# Mutating a minibinder against a FeoA family protein

The target was a FeoA family protein from Sporomusaceae.

Target sequence: MNKPLSQLVPGQAGKVSKITGNSAIQRRMVNMGLAVGTKVEVQKYAPLGDPIEIKLKGFNLSLRKAEAALIVADIAADTDNRRAG

Starting binder: SEDEEIERRYEIILRPSEEENGIVVEIFDEKGEVIIRMVFAPSKSEREIRRTVYSILRRMLRQ

In silico complex, binder last:
């Protein structure tokens, strides 16, 4: 199942399957470590729902909600996602 | 060098944060705008953190 990161709830994880948007946005995301195949997990939303903090290998990254909407992830089984709790 | 150019173009602030349970890194451009915000585990050394940060910024410079 593929969903934009902005539609995941805290604790959900997946692998980046597609980065949409223009080439500048795609390059920025790849430079930050969000290449296709990268494991990501949504950690939390700021109180207003923006920005969104995601966990990568080695650090958490803050993304604007609009940026997260452009990153599509293939969602792993729910049991793996629930371990974050 | 790329690292000298990074230090000239960007300001990198590392600070421990109890709220984030980790080490917050904010990177500012020449205009003082935050362009990247990361949180590293509290167990990460400054050396490991700087290595990751400079790797990202070098890729951005090659644009």
């Amino acid at each position: 199942m593929n969903k934009p990161l902005s539609q995941l709830v805290p604790g959900q994880a997946g692998k980046v399957s597609k980065i949409t948007g223009n080439s500048a946005i795609q390059r920025r995301m790849v430079n930050m470590g969000l290449a296709v195949g990268t494991k990501v997990e949504v950690q939390k939303y700021a109180p207003l729902g923006d920005p969104i903090e995601i966990k990568l290998k080695g650090f958490n990254l803050s993304l604007r909600k609009a940026e997260a909407a452009l990153i599509v992830a293939d969602i792993a089984a729910d049991t793996d996602n629930r371990r974050a709790g | 060098s790329e690292d000298e150019e990074i230090e000239r173009r960007y300001e990198i602030i590392l600070r421990p944060s109890e709220e984030e349970n980790g080490i917050v890194v904010e990177i500012f451009d020449e205009k003082g705008e935050v362009i990247i915000r990361m949180v590293f585990a509290p167990s990460k050394s400054e050396r490991e953190i700087r290595r990751t940060v400079y790797s990202i910024l070098r890729r951005m410079l090659r644009q």

Structures and binding effects alike were evaluated in silico, not measured.

## The charged edge and the helix contacts

The first design was E20Y/F40Q/I56Q. Binder Glu20 formed a salt bridge with target Lys44, near target Glu53; Phe40 rested on target Phe59, and Ile56 grazed target Asn31 and Phe59. Predicted binding was far looser than for the starting binder, which remained the working design. No reliable pose emerged, perhaps because two hydrophobic side chains had become polar.

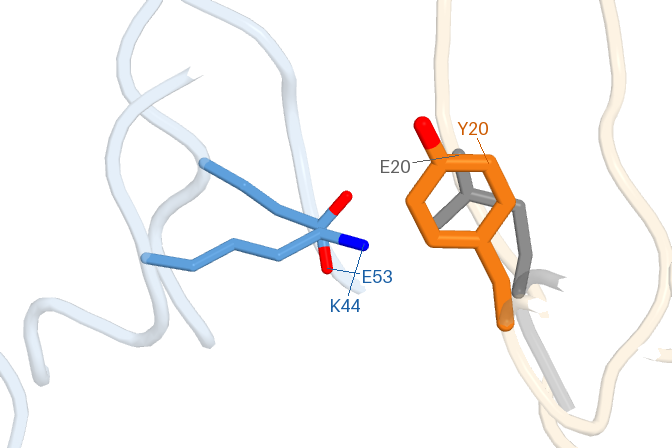
E20Y overlaid on the earlier pose near target Lys44 and Glu53, with the old side chain gray, the new one orange and target residues blue. Only one of the repeated predictions is pictured each time, with dashes for its possible hydrogen bonds; the description keeps to bonds found in a majority of the models.

E20D/K44F/M60F changed Glu20 again, plus binder Lys44, which brushed target Gly58, and Met60, which lay against target Asn31. It was a weaker predicted hit than the working design. Phe60 reached target Arg28, Asn31 and Met32, and Phe44 met target Gly58. Asp20 lost its salt bridge, a possible cost, although binder Glu19 took over the pairing.

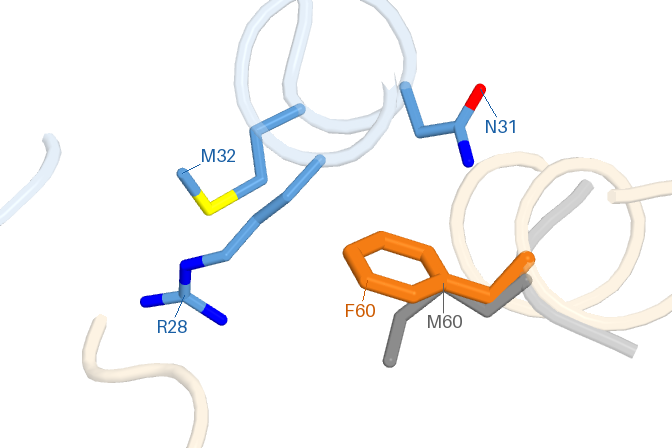
M60F beside target Arg28, Asn31 and Met32.

## The paired strand

In E20H/R37M/T52L, the bridging Glu20 changed along with Arg37, backbone-bonded to target Ser62, and Thr52, which touched target Phe59. The modelled effect was to reduce binding sharply. The binder could not be placed reliably; lost charges or crowding by leucine might have been responsible.

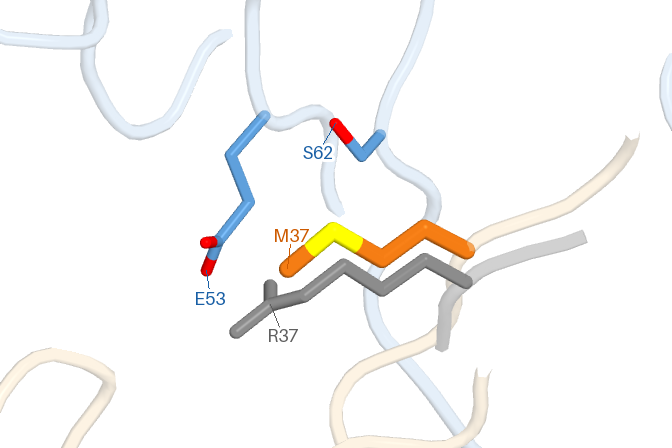
R37M beside target Glu53 and Ser62.

E20D/I35N/V39I/F40Y altered the same acid, Ile35 (backbone-bonded to target Arg28), Val39 (backbone-paired with target Asn60) and Phe40 (against target Phe59). The mutant was predicted to bind far less avidly. It had no dependable pose, possibly because positions 35 and 40 tolerated polar groups poorly.

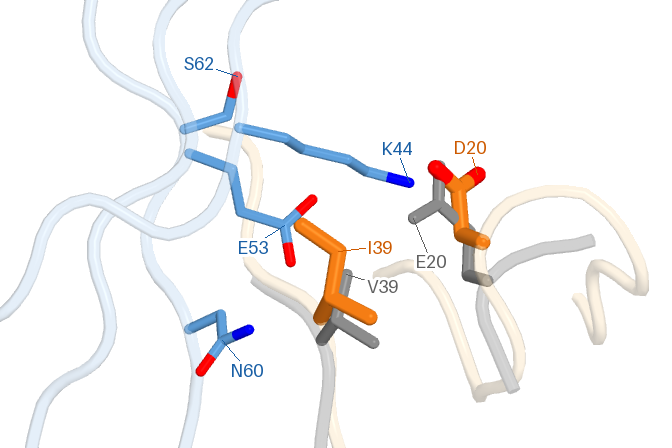
V39I and E20D with target Lys44, Glu53, Asn60 and Ser62.

I36F/V39D/T52F replaced residues touching target Met32, Asn60 and Phe59, respectively. The prediction flagged a large affinity loss. The pose was uncertain, but two new rings could have crowded the interface, and Asp39 could have repelled target Glu53.

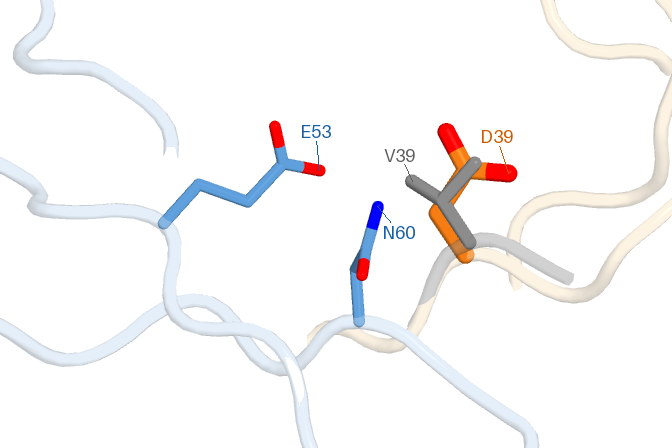
V39D near target Glu53 and Asn60.

V39A/F40H changed only the strand residues that met target Asn60 and Phe59. The binder was expected to bind much less tightly, and no convincing complex formed. Both mutations removed hydrophobic surface, suggesting that backbone pairing needed support from side chains.

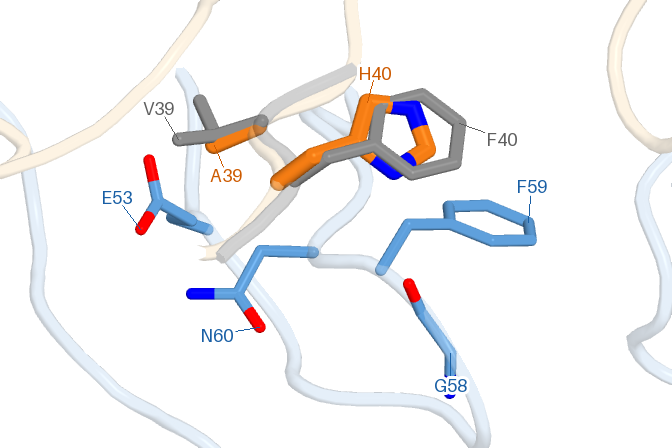
V39A and F40H overlaid on the earlier pose, with target Glu53, Gly58, Phe59 and Asn60.

I36V/R37Q/M38F/I56M altered consecutive residues contacting target Met32, Ser62 and Phe59, plus the lightly engaged Ile56. Computed binding was far looser. With no trustworthy pose, contacts could not explain the loss.

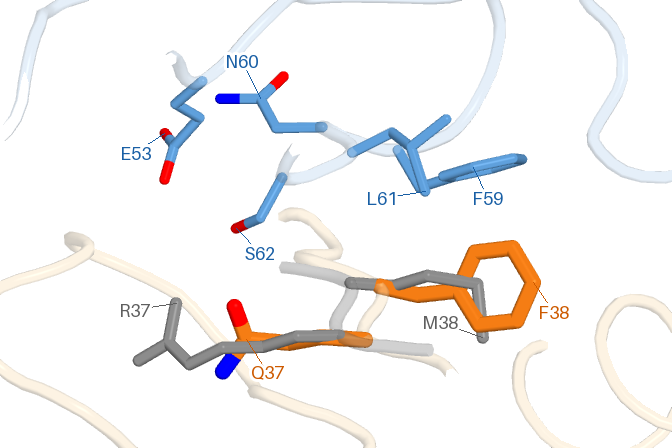
R37Q and M38F overlaid on the earlier pose, with target Glu53 and Phe59 through Ser62.

I36L/M38I/K44L changed residues that leaned on target Met32 and Phe59 and skimmed target Gly58. This was a much weaker predicted hit, without a settled pose. Isoleucine branches near the backbone and may have fitted poorly where flexible Met38 had been, though that mutation was not isolated.

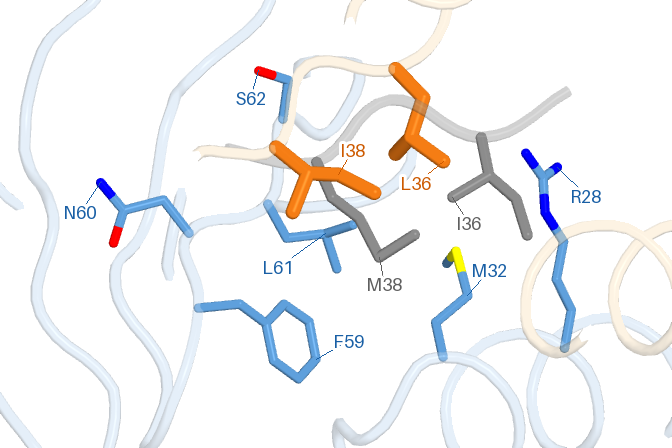
M38I and I36L with target Arg28, Met32 and Phe59 through Ser62.

## The loops and the helix end

K44T/Q63Y changed binder Lys44, at the fringe of target Gly58, and the terminal Gln63, against target Arg27. Its computed effect was to reduce binding. Tyr63 kept the Arg27 contact, while Thr44 had no lasting partner. Such small contact changes offered little explanation.

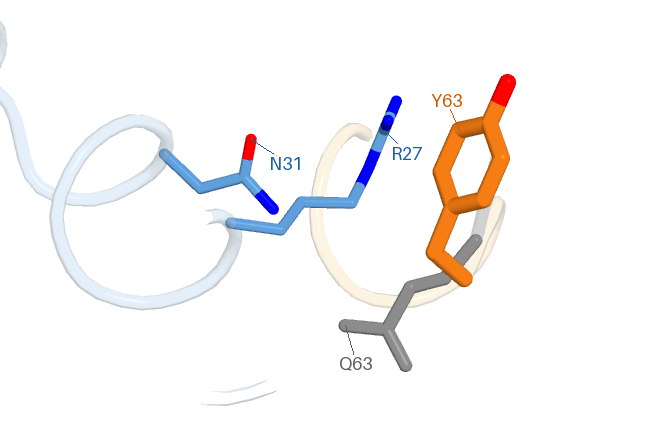
Q63Y beside target Arg27 and Asn31.

E20D/I35L/M60F altered residues contacting target Lys44, Arg28 and Asn31, respectively. The mutant was predicted to bind more avidly and became the working design. Asp20 kept the salt bridge and Leu35 the backbone bond, while Phe60 spanned target Arg28, Asn31 and Met32. Binder Val39 and Ile56 gained packing against target Glu53 and Phe59, respectively. The broader ring plausibly helped, but E20D/M60F had lost alongside K44F, so adding Leu35, keeping binder Lys44, or both apparently mattered.

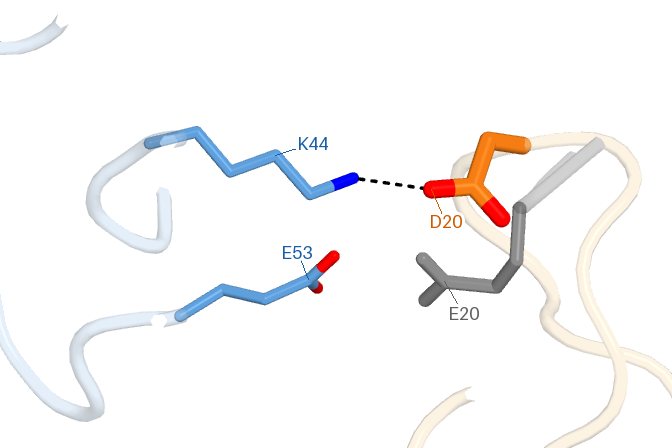
E20D beside target Lys44 and Glu53.

E19D/K44F shortened Glu19, now salt-bridged to target Lys44, and replaced the binder's own Lys44, which grazed target Gly58. The calculation flagged an affinity loss. Asp19 kept the bridge and Phe44 settled against Gly58, so contacts alone gave no reason. K44F had now appeared in two losses, hinting that this extra packing was not useful.

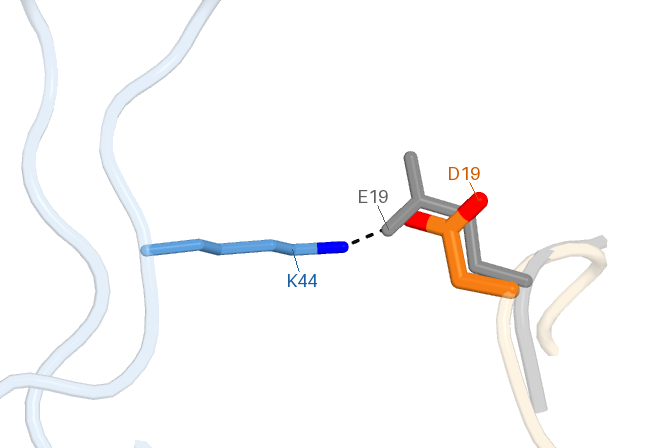
E19D beside target Lys44, with the old binder overlaid on the new pose.

L35Y/V39I/R59N/F60M changed the residues backbone-bonded to target Arg28 and Asn60, the broadly packed Phe60, and Arg59, which hydrogen-bonded to the backbone of target Asn31. The binder was expected to bind much less tightly. Tyr35 and Ile39 kept their backbone bonds, but Asn59 lost the hydrogen bond and Met60 did not reach target Arg28. A weakened helix grip was a likely cause.

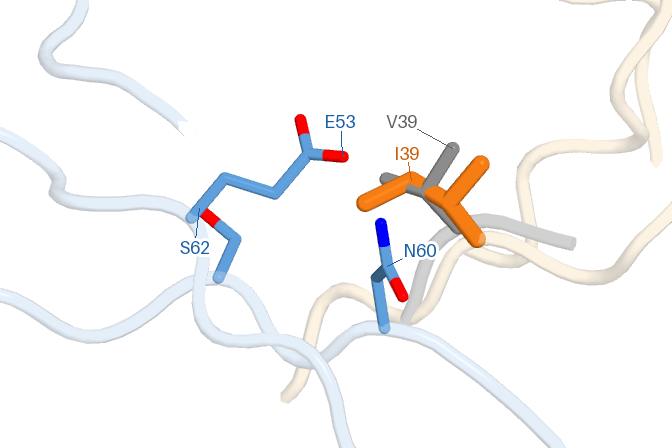
V39I with target Glu53, Asn60 and Ser62.

Among the residues changed by E11Q/E18K/E19R/S45T, only Glu19 had a steady contact, its bridge to target Lys44. Predicted binding was tighter, and this became the working design. Arg19 merely brushed that lysine, the other three stayed unengaged, and Val39 lost its packing against target Glu53. Contacts did not explain the gain; relief of repulsion within the binder's acidic loop was one possibility.

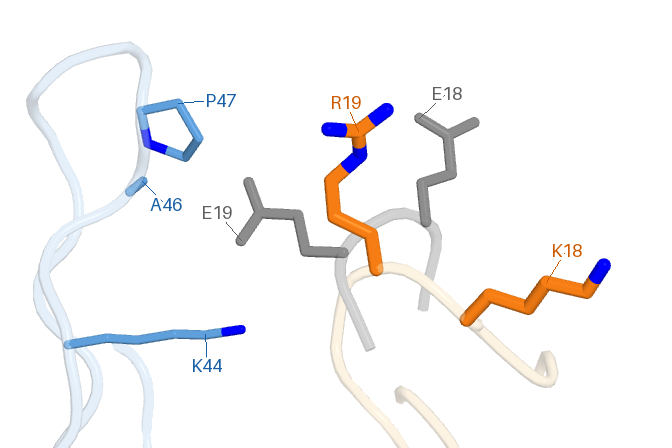
E19R and E18K near target Lys44, Ala46 and Pro47.

## The approach to the strand

L35R/I36V/K44Y/R59Y replaced residues that met target Arg28, Met32, Gly58 (faintly) and Asn31, respectively. It was a far weaker predicted hit, with no reliable placement. As with R59N, losing arginine's hydrogen bond may have contributed.

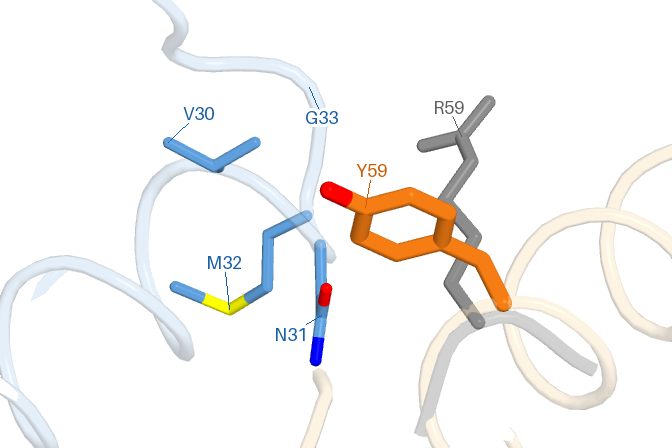
R59Y overlaid on the earlier pose, with target Val30, Asn31, Met32 and Gly33.

L35I/V39S/F40M/K44F altered the backbone partners of target Arg28 and Asn60 and the neighbors of target Phe59 and Gly58. The modelled effect was to reduce binding greatly. The pose was unresolved, as after V39A/F40H, again suggesting a need for hydrophobic bulk on the strand.

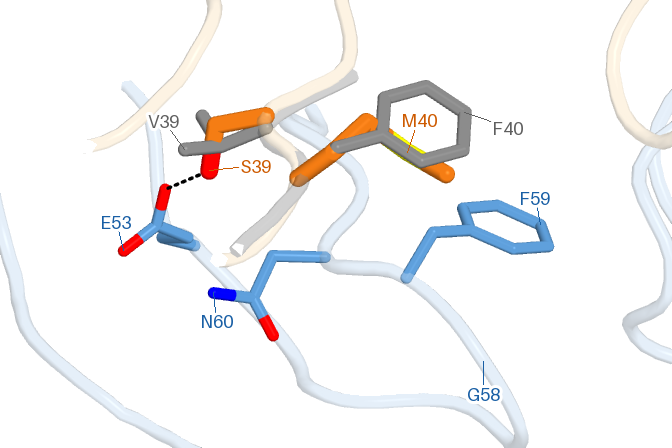
V39S and F40M with target Glu53, Gly58, Phe59 and Asn60.

R37E/Q63E changed Arg37, which now held target Ser62 by a hydrogen bond beyond the backbone pairing, and Gln63, against target Arg27. The mutant was predicted to bind less avidly. Glu37 kept the pairing but lost the extra bond, which perhaps outweighed Glu63's new hydrogen bond to target Asn31.

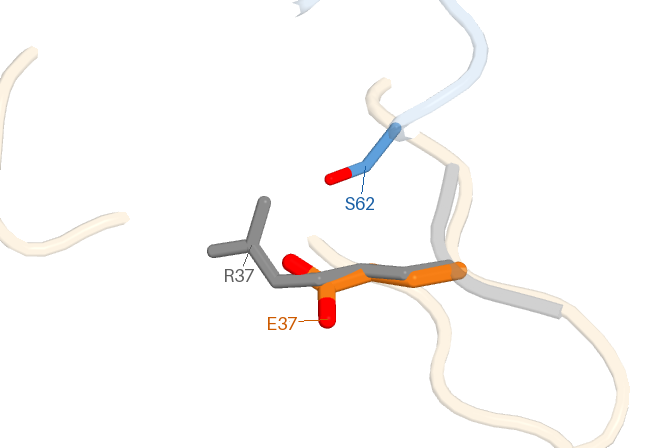
R37E beside target Ser62.

I36P/V39I changed Ile36, resting on target Met32, and Val39, paired with target Asn60. The prediction flagged an affinity gain, and both mutations were kept. Pro36 contacted target Met32, Leu61 and Leu63, while Ile39 stayed paired and packed against target Glu53. Binder Met38 and Ile56 also reached target Met32, although Asp20's salt bridge and Leu35's backbone bond disappeared. Wider hydrophobic packing probably outweighed those losses, but neither mutation was tested alone.

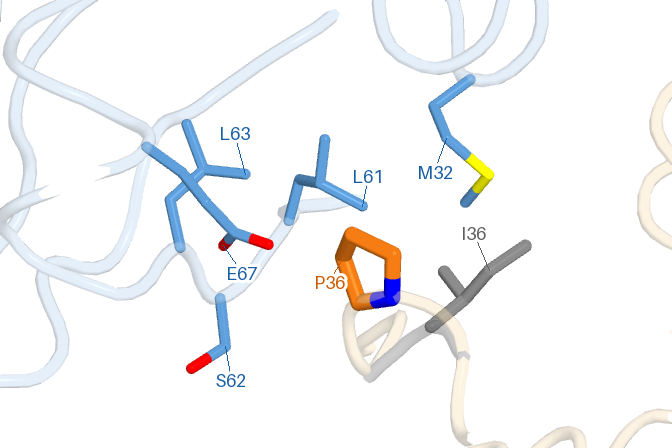
I36P with target Met32, Leu61, Ser62, Leu63 and Glu67.

## The whole interface

That design was the best overall, predicted to bind far better than the start. It carried E11Q/E18K/E19R/E20D/I35L/I36P/V39I/S45T/M60F.

Final binder: SEDEEIERRYQIILRPSKRDNGIVVEIFDEKGEVLPRMIFAPSKTEREIRRTVYSILRRFLRQ

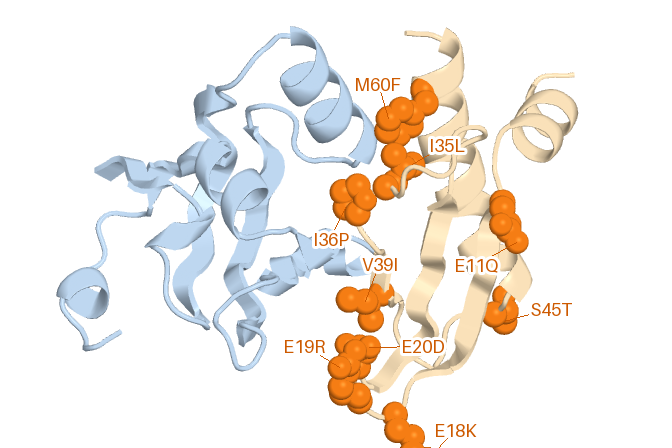
The final complex, with the target pale blue, the binder pale orange and side chains that differ from the start as orange spheres.

The predictions favored backbone pairing from binder positions 37 and 39 to target Ser62 and Asn60, with arginine at 37 and a branched hydrophobic residue at 39. Around that pairing, they favored nonpolar cover: compact Pro36 against target Met32, Leu61 and Leu63, and Met38, aromatic Phe40 and Ile56, along with small Thr52, against target Phe59. Near target Asn31, they preferred a long hydrogen-bond donor at binder position 59 and an aromatic ring at 60. Salt bridges to target Lys44 appeared dispensable.

Because mutations always came in groups, the cautions were tentative. The predictions disfavored designs that replaced binder Met38, Phe40, Lys44 or Arg59, enlarged Thr52, or put a small or polar side chain at position 39.